# Substitutions in a minibinder against cysteine dioxygenase type I

The target is bacterial cysteine dioxygenase type I.

Target sequence: MEPMDANTSHEHLSGNAVTWPAELDALRADPRHHRLLFENEIVRVLDTLIQPGDITELHTHCFAAALYVVSWSDFIRYDEKGNVILDSRSLSKTPEPNTALWTSAIDPHRLRNVGTAPLHIISTELKLYHETV

Starting binder sequence: GATVTVQRLPDGWYFVKIEAPDGTQLMMLLFKSVEEMKWILRIMKKAYKNTEDKEDRETLKEIIEGLKEAIKIMEEMEKQ

In silico complex, binder last:
Amino acid sequence: MEPMDANTSHEHLSGNAVTWPAELDALRADPRHHRLLFENEIVRVLDTLIQPGDITELHTHCFAAALYVVSWSDFIRYDEKGNVILDSRSLSKTPEPNTALWTSAIDPHRLRNVGTAPLHIISTELKLYHETV
Amino acid sequence: GATVTVQRLPDGWYFVKIEAPDGTQLMMLLFKSVEEMKWILRIMKKAYKNTEDKEDRETLKEIIEGLKEAIKIMEEMEKQ
């Protein structure tokens, strides 16, 4: 799937935007693994839970986010063509439970939990974070 | 000082972890640009200026130094 060239994509400083179809949003495309916990005009908080061996539908997260790790498990991220674009087992360090990390917005992907524990992440997506001086 | 891990990943992603000398995780980031890292550094410097607790200020100082080192490493990676 080719991205539509439109508004700012939340890739922060670039100023250029890629807008994906609304049906690819995580809550719409993959409701089995993403639950809305809270939203206002500034943030959107999602509860993401993927059991061992499970794989998501193709979806995107169009905002950068702070992630809180409830439970970590290794995963493989695939693009829409099925290519592996990130295998967490290749990371030299892994997140500890009850810590946080930052992530950029993520283009359309599927995520497969290849570990033995639930992959359980609470994400706070930042809808307006880049408007500060 | 802090230990910094910087790993260039496929599709333009970077992984960065900053650890205290004792191995305690101070910050972890999975992101797509040096510019994003520079924005985060600016935020941490502002937090440092607004923090009065001595222990918290020392932690922020370690994070800031780690971010500066990560940016230097990433800029060298971009030249190659």
């Amino acid at each position: 799937m080719e991205p539509m060239d439109a508004n700012t994509s939340h890739e922060h400083l670039s100023g250029n935007a890629v807008t994906w179809p609304a049906e690819l949003d995580a809550l719409r495309a993959d409701p089995r693994h993403h639950r809305l916990l809270f939203e206002n005009e500034i943030v959107r908080v999602l509860d993401t839970l993927i059991q061992p061996g499970d794989i998501t539908e193709l979806h995107t997260h169009c905002f950068a986010a702070a992630l809180y790790v409830v439970s970590w498990s290794d995963f493989i991220r695939y693009d829409e063509k099925g290519n592996v674009i990130l295998d967490s087992r290749s990371l030299s360090k892994t997140p500890e439970p009850n810590t946080a990390l930052w992530t950029s917005a993520i283009d359309p992907h599927r995520l497969r939990n290849v570990g033995t524990a639930p992959l359980h992440i609470i994400s706070t997506e930042l809808k307006l974070y880049h408007e500060t001086v | 000082g802090a230990t910094v891990t910087v790993q260039r990943l496929p599709d333009g992603w970077y992984f960065v972890k900053i650890e205290a000398p004792d191995g305690t995780q101070l910050m972890m980031l999975l992101f797509k640009s040096v510019e994003e890292m520079k924005w985060i550094l600016r935020i941490m410097k502002k937090a440092y200026k607004n923090t009065e607790d001595k222990e918290d200020r020392e932690t922020l100082k370690e994070i800031i130094e780690g971010l500066k080192e990560a940016i230097k490493i990433m800029e060298e990676m971009e030249k190659q």

All structures, and all effects on binding, are computed rather than measured.

## Glutamine 7 to leucine

Binder Gln7, on strand 1, hydrogen-bonds to target Ser90 and Ser92 and rests against Leu91. Does leucine here strengthen or weaken the predicted complex?

Result: It weakens it greatly in the prediction, and the starting design remains the running best. No reliable pose emerges. Leucine's side chain cannot form hydrogen bonds, so an anchor to this target segment is probably lost.

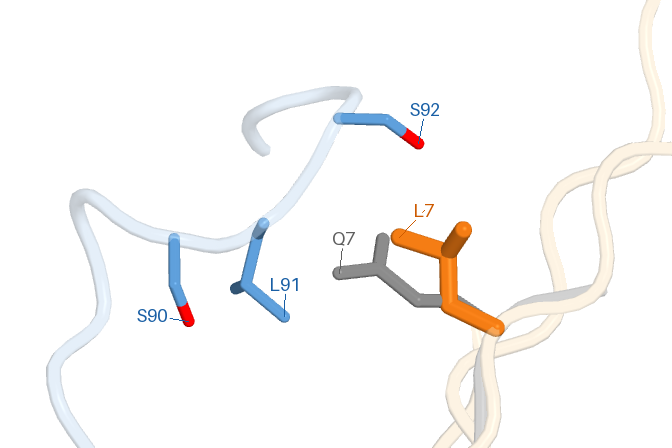
Glutamine 7 to leucine, laid onto the earlier pose, with the old side chain gray, the new one orange and target Ser90, Leu91 and Ser92 blue. Each close-up shows one of several predicted models, with close polar atoms joined by dashes; a bond that most other predictions lack is treated as absent in the text.

## Leucine 30 to asparagine, phenylalanine 31 to methionine

On binder strand 3, Leu30 forms backbone hydrogen bonds with target Trp102 and Ser104, while binder Phe31 grazes that serine. Asparagine and methionine here: keep or toss?

Result: Toss; predicted binding worsens. The variant cannot be placed with confidence, so contacts offer no explanation, and neither substitution can be blamed alone.

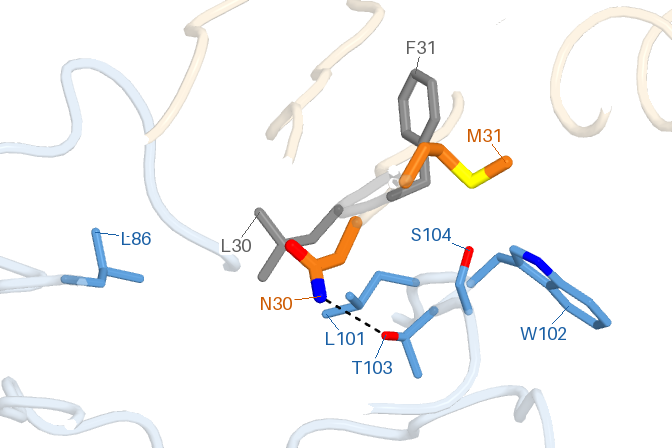
Leucine 30 to asparagine and phenylalanine 31 to methionine, with target Leu86 and Leu101 through Ser104.

## Phenylalanine 31 to histidine

Binder Phe31 makes only glancing contact with target Ser104. Would one anticipate the histidine variant to bind less well than the running best?

Result: No; much better binding is predicted, and this becomes the running best. His31 gains a backbone hydrogen bond with target Ser104, and the pose shifts. Binder Met27 and Leu29 take over from Met28 and Leu30 in pairing with the target strand, while binder Glu19 loses its salt bridge to target Lys93. The gain may come from this realignment as much as from histidine's own contact.

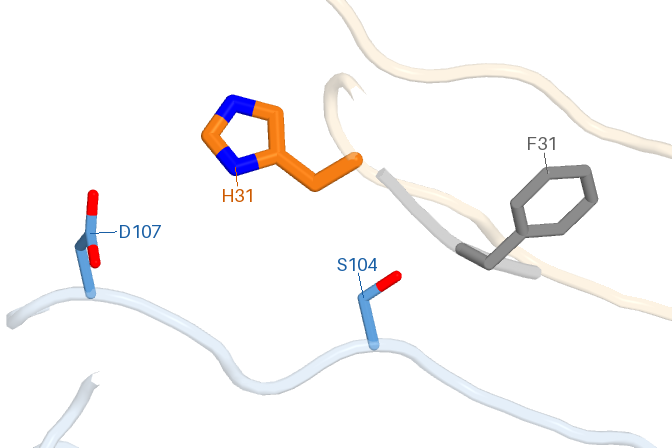
Phenylalanine 31 to histidine, with the old binder laid onto the new pose beside target Ser104 and Asp107.

## Leucine 29 to phenylalanine

Binder Leu29, on strand 3, touches target Thr103 and pairs with the backbone of Trp102 and Ser104. Would phenylalanine strengthen the modelled grip?

Result: No, predicted binding stays roughly where it was, and leucine is retained. The ring also reaches target Leu91 and Leu101, but the preserved backbone pairing seems to matter more than added packing.

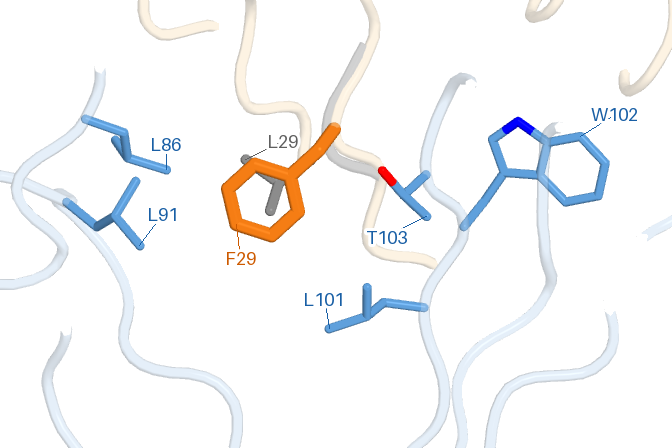
Leucine 29 to phenylalanine, with target Leu91, Leu101 and Thr103.

## Leucine 30 to isoleucine, glutamate 78 to methionine

Binder Leu30 now only brushes target Trp102 and Ser104, and binder Glu78, on helix 2, has no lasting target contact. Would these substitutions tighten or loosen the predicted grip?

Result: Tighten it, by the prediction, and both join the running best. Ile30 touches the same residues just as lightly, and Met78 makes no steady contact. The contacts do not explain the gain or show which substitution supplies it.

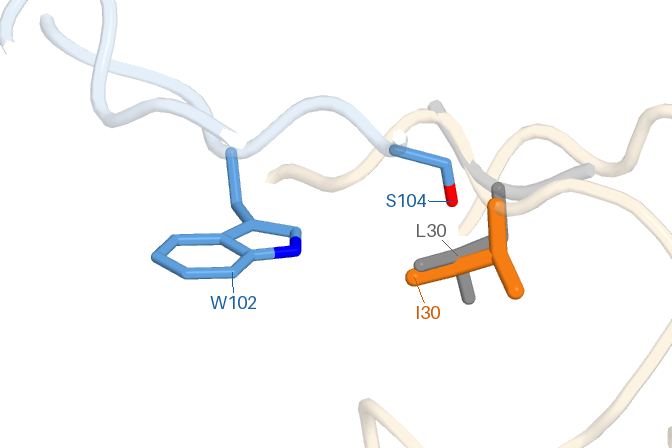
Leucine 30 to isoleucine, with target Trp102 and Ser104.

## Methionine 27 to phenylalanine, glutamate 35 to tryptophan

Binder Met27, on strand 3, lies against target Pro95 and Leu101 and pairs with the Trp102 backbone. Binder Glu35, on helix 1, skims target Leu13. Are two aromatic replacements likely to harm binding?

Result: Yes, they are predicted to be harmful, and both are dropped. The pose shifts, Phe27 misses target Pro95, and Trp35 only grazes target His12 through Ser14. Binder Glu36 loses contact with target Leu13, as does binder Trp39 with target Tyr129. This lost packing may explain the decline, with either substitution a possible cause.

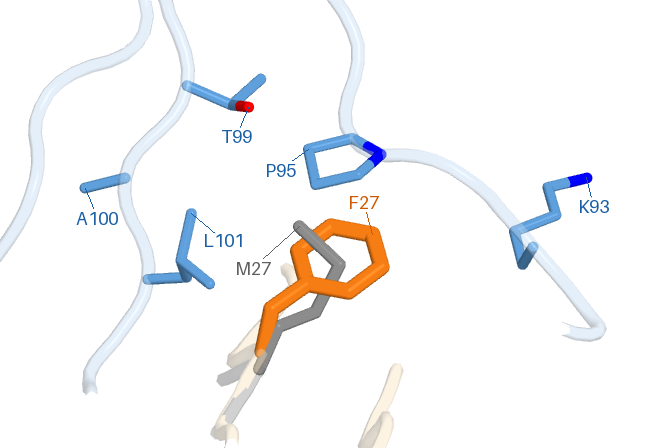
Methionine 27 to phenylalanine, with target Lys93, Pro95 and Leu101.

## Aspartate 56 to glutamine

Binder Asp56 sits on helix 2 without a steady target partner. Does glutamine strengthen or weaken the modelled complex?

Result: It does neither in the prediction, so aspartate stays. Gln56 also lacks a partner, which probably explains why removing the charge matters little.

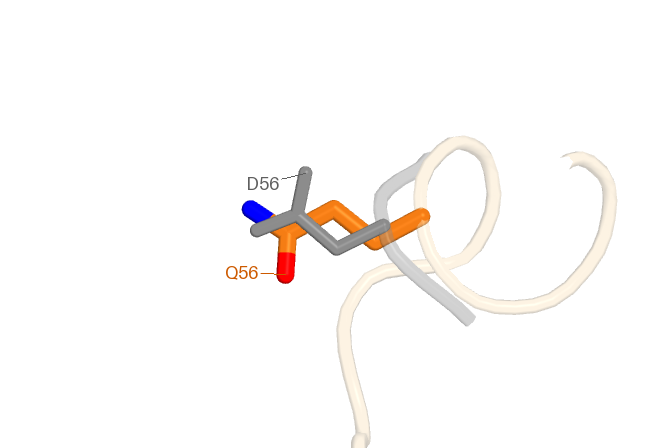
Aspartate 56 to glutamine, with no target residue near enough to draw.

## Threonine 5 to glutamate

Binder Thr5, on strand 1, just reaches target Ser92. Glutamate here: keep or toss?

Result: Either. Predicted binding is essentially unaffected, and the running best keeps threonine. Glu5 hydrogen-bonds to target Ser92, but that bond may do little more than replace bonds to water.

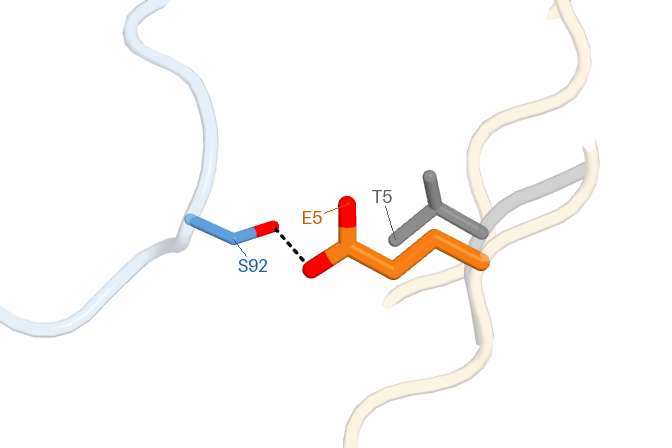
Threonine 5 to glutamate, with target Ser92.

## Glutamate 36 to valine

Binder Glu36, on helix 1, hydrogen-bonds to target Trp102 and Ser104 and leans on Leu13 and Ser104. Would one anticipate the valine variant to bind less well than the running best?

Result: Yes, much weaker binding is predicted, and glutamate stays. Val36 touches target Trp102 but makes no hydrogen bonds to the target. Binder Trp39 also loses target Leu126, and binder Ile40 loses target Trp102. Glutamate's reach and hydrogen-bond acceptors probably secure the helix against the target strand, which short, nonpolar valine cannot do.

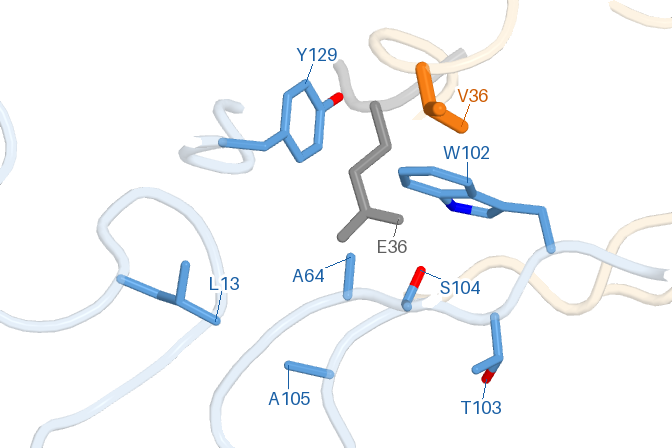
Glutamate 36 to valine, with target Leu13, Trp102, Ser104 and Tyr129.

## Histidine 31 to lysine

Binder His31, on strand 3, makes a backbone hydrogen bond with target Ser104. Would lysine strengthen the modelled grip?

Result: No, it sharply weakens the predicted grip, so histidine remains. Lys31 keeps the bond, although binder Trp39 loses contact with target Leu126. The contacts hardly account for so large a drop. Since histidine also outperforms phenylalanine, a compact polar ring may suit this site better than a flexible cation or a nonpolar ring.

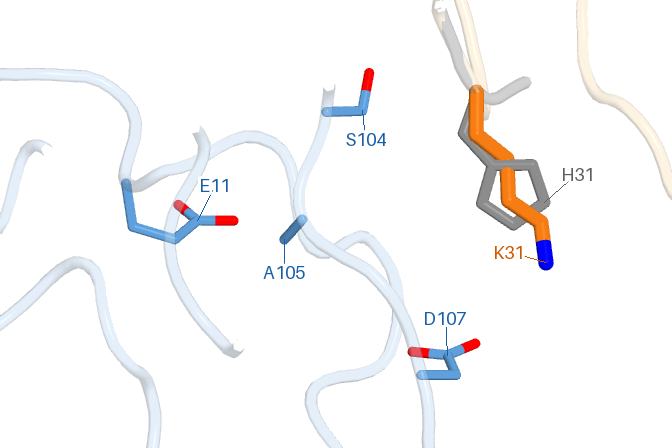
Histidine 31 to lysine, with target Glu11, Ser104, Ala105 and Asp107.

## Lysine 17 to tyrosine, isoleucine 43 to valine

Binder Lys17, on strand 2, lies against target Lys93, which is also positive. Binder Ile43, on helix 1, has no persistent target contact. Would these substitutions tighten or loosen the predicted grip?

Result: Tighten it, as computed, and both enter the running best. Tyr17 still rests on target Lys93, Val43 makes no steady contact, and binder Gln7 loses its packing against target Leu91. Relief of charge repulsion is a plausible reason, though neither substitution is tested alone.

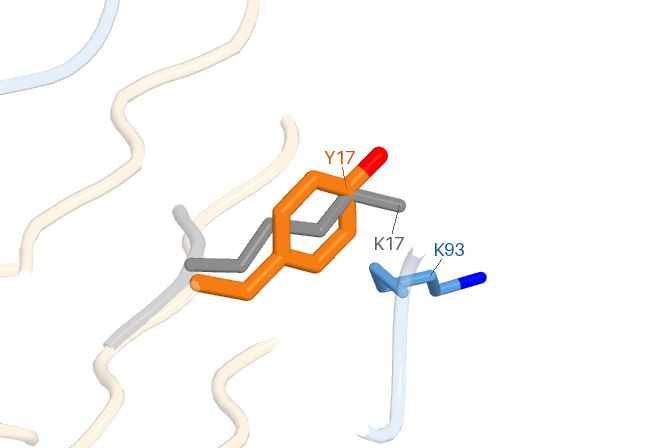
Lysine 17 to tyrosine, with target Lys93.

## Isoleucine 30 to tyrosine

Binder Ile30, on strand 3, lightly contacts target Trp102 and Ser104. Is tyrosine likely to harm binding?

Result: Yes, it is predicted to be very harmful, and isoleucine stays. In a shifted pose, Tyr30 hydrogen-bonds to target Arg77, touches Leu86 and pairs with the backbone of Trp102 and Ser104. Binder Met27 loses its hold on target Pro95, Leu101 and Trp102. The large ring appears to pull the strand out of its favored alignment, costing more than the new contacts return.

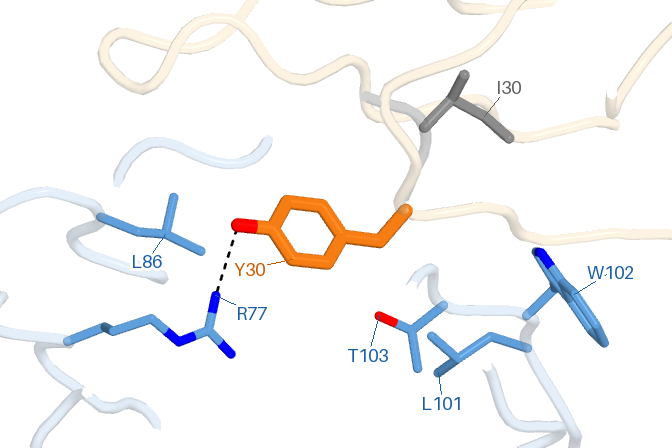
Isoleucine 30 to tyrosine, with the old binder laid onto the new pose beside target Arg77, Leu86 and Trp102.

## Methionine 27 to tryptophan

Binder Met27 contacts target Pro95 and Leu101 and bonds to the Trp102 backbone. Does tryptophan strengthen or weaken the predicted complex?

Result: It does neither in the model, and methionine is retained. Trp27 preserves those contacts and adds target Lys93, Thr94 and Thr99. The site evidently has room for a large ring, but methionine may already supply the useful packing.

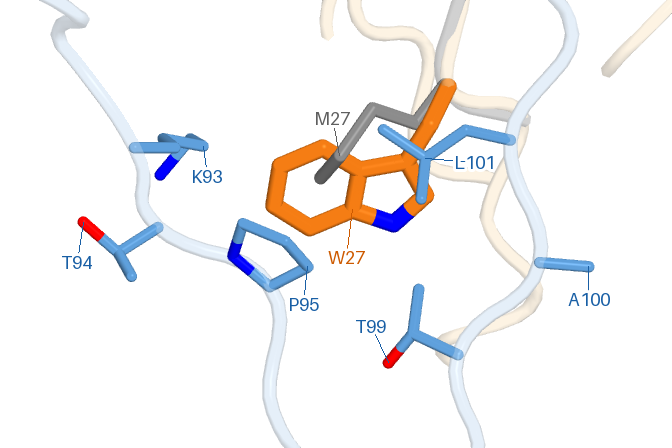
Methionine 27 to tryptophan, with target Lys93, Thr94, Pro95, Thr99 and Leu101.

## Leucine 29 to arginine

Binder Leu29 sits against target Leu101 and Thr103 while pairing with the backbone of Trp102 and Ser104. Arginine here: keep or toss?

Result: Toss; computed binding worsens. Arg29 keeps these contacts but brings a positive charge close to target Arg77. That repulsion probably outweighs a new salt bridge between binder Arg42 and target Glu131.

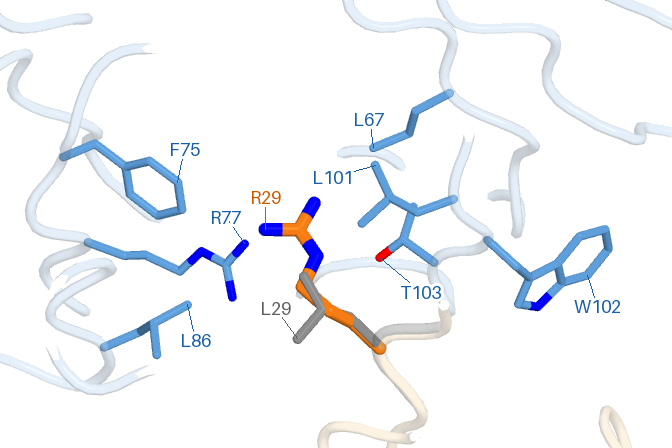
Leucine 29 to arginine, with target Arg77, Leu101 and Thr103.

## Aspartate 11 to alanine, leucine 29 to serine

Binder Asp11, in a loop, touches target Ile85, and the side chain of binder Leu29 meets target Leu101 and Thr103. Would one anticipate the variant with alanine and serine to bind less well than the running best?

Result: No, comparable binding is predicted, and neither is carried forward. Ala11 still touches target Ile85. Ser29 loses target Leu101 but retains Thr103 and the backbone pairing, while binder Gln7 replaces Leu9 against target Leu91. Side-chain size at position 29 seems secondary, although the two substitutions could offset each other.

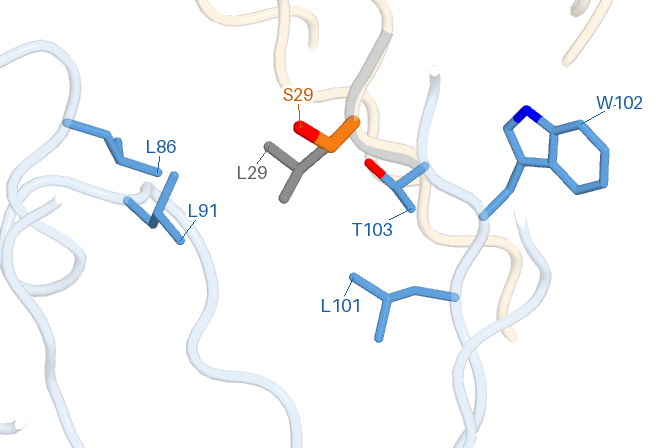
Leucine 29 to serine, with target Leu91, Leu101 and Thr103.

## Tyrosine 17 to tryptophan, methionine 27 to glutamine

Binder Tyr17 rests on target Lys93, and binder Met27 on target Pro95 and Leu101. Would these substitutions strengthen the modelled grip?

Result: No, predicted binding stays about level, and the running best stands. Trp17 keeps the contact with target Lys93. Gln27 trades target Pro95 for hydrogen bonds to Thr99 and the Ala100 backbone, and binder Gln7 gains packing against target Leu91 and Ser92. The new contacts may roughly compensate for the lost one.

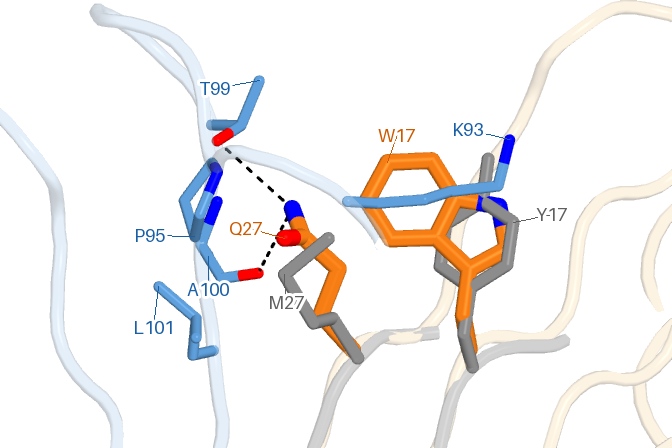
Tyrosine 17 to tryptophan and methionine 27 to glutamine, with target Lys93, Pro95, Thr99, Ala100 and Leu101.

## Proline 10 to methionine

Binder Pro10, at the end of strand 1, scarcely reaches target Ile85. Would methionine tighten or loosen the predicted grip?

Result: Neither, by the prediction, so proline stays. Met10 settles against target Ile85, but this contact may be too peripheral to matter.

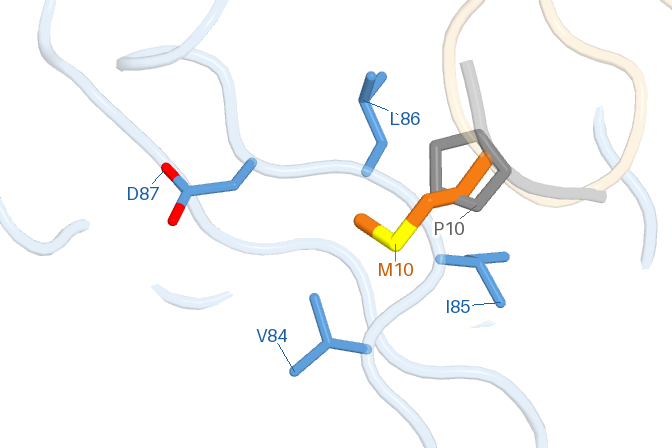
Proline 10 to methionine, with target Val84 through Asp87.

## Aspartate 11 to tryptophan

From its loop, binder Asp11 lies against target Ile85. Is tryptophan likely to harm binding?

Result: No, it is predicted to be neutral, and aspartate remains. Trp11 contacts target Asn83 and Ile85 and hydrogen-bonds to the Val84 backbone. Binder Gln7 regains target Leu91, and binder Arg42 forms a salt bridge with target Glu131. With alanine also tolerated, this loop position appears to contribute little.

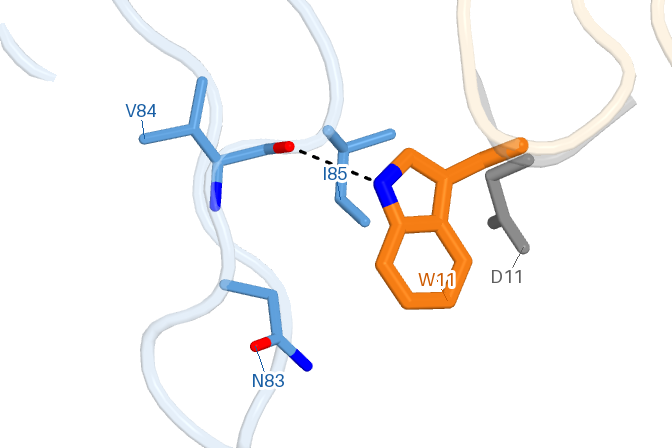
Aspartate 11 to tryptophan, with target Asn83, Val84 and Ile85.

## The final design and what the predictions favor

The best design overall carries phenylalanine 31 to histidine, leucine 30 to isoleucine, glutamate 78 to methionine, lysine 17 to tyrosine and isoleucine 43 to valine. It is predicted to bind far better than the starting design, through a confidently modelled interface.

Final binder sequence: GATVTVQRLPDGWYFVYIEAPDGTQLMMLIHKSVEEMKWILRVMKKAYKNTEDKEDRETLKEIIEGLKEAIKIMEEMMKQ

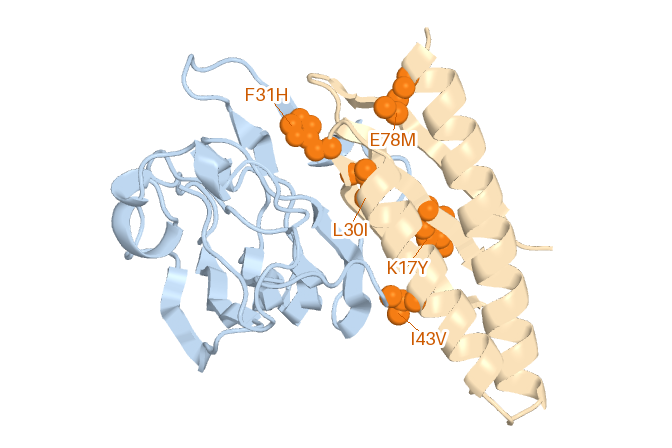
The whole final complex, with the target pale blue, the binder pale orange and side chains that differ from the start as orange spheres.

The predictions favor a binder strand that pairs with target Trp102 through Ser104 using the backbone of binder positions 27 and 29, with histidine at 31. Methionine or tryptophan serves at 27, and leucine or phenylalanine at 29. Glutamine at 27 and serine at 29 are also tolerated within double substitutions. Isoleucine suits position 30, though its benefit cannot be separated from that of binder Met78.

Around this strand, the predictions favor hydrogen-bonding side chains: binder Gln7 for target Ser90 and Ser92, and binder Glu36 for target Trp102 and Ser104. An uncharged aromatic at binder position 17 appears to suit target Lys93. Nonpolar packing completes the modelled interface, although no variant tests it at these positions: binder Leu9 and Phe15 meet target Leu91, binder Trp13 meets target Ile106, and binder Met28, Trp39 and Ile40 meet target Trp102.

In the binder, the predictions argue against aliphatic replacements at 7 and 36, lysine at 31, tyrosine at 30, and positive charge near target Arg77 or, less certainly, target Lys93. Extra contacts from binder positions 5, 10 and 11 bring no clear predicted gain, so the strand alignment and its polar anchors come first.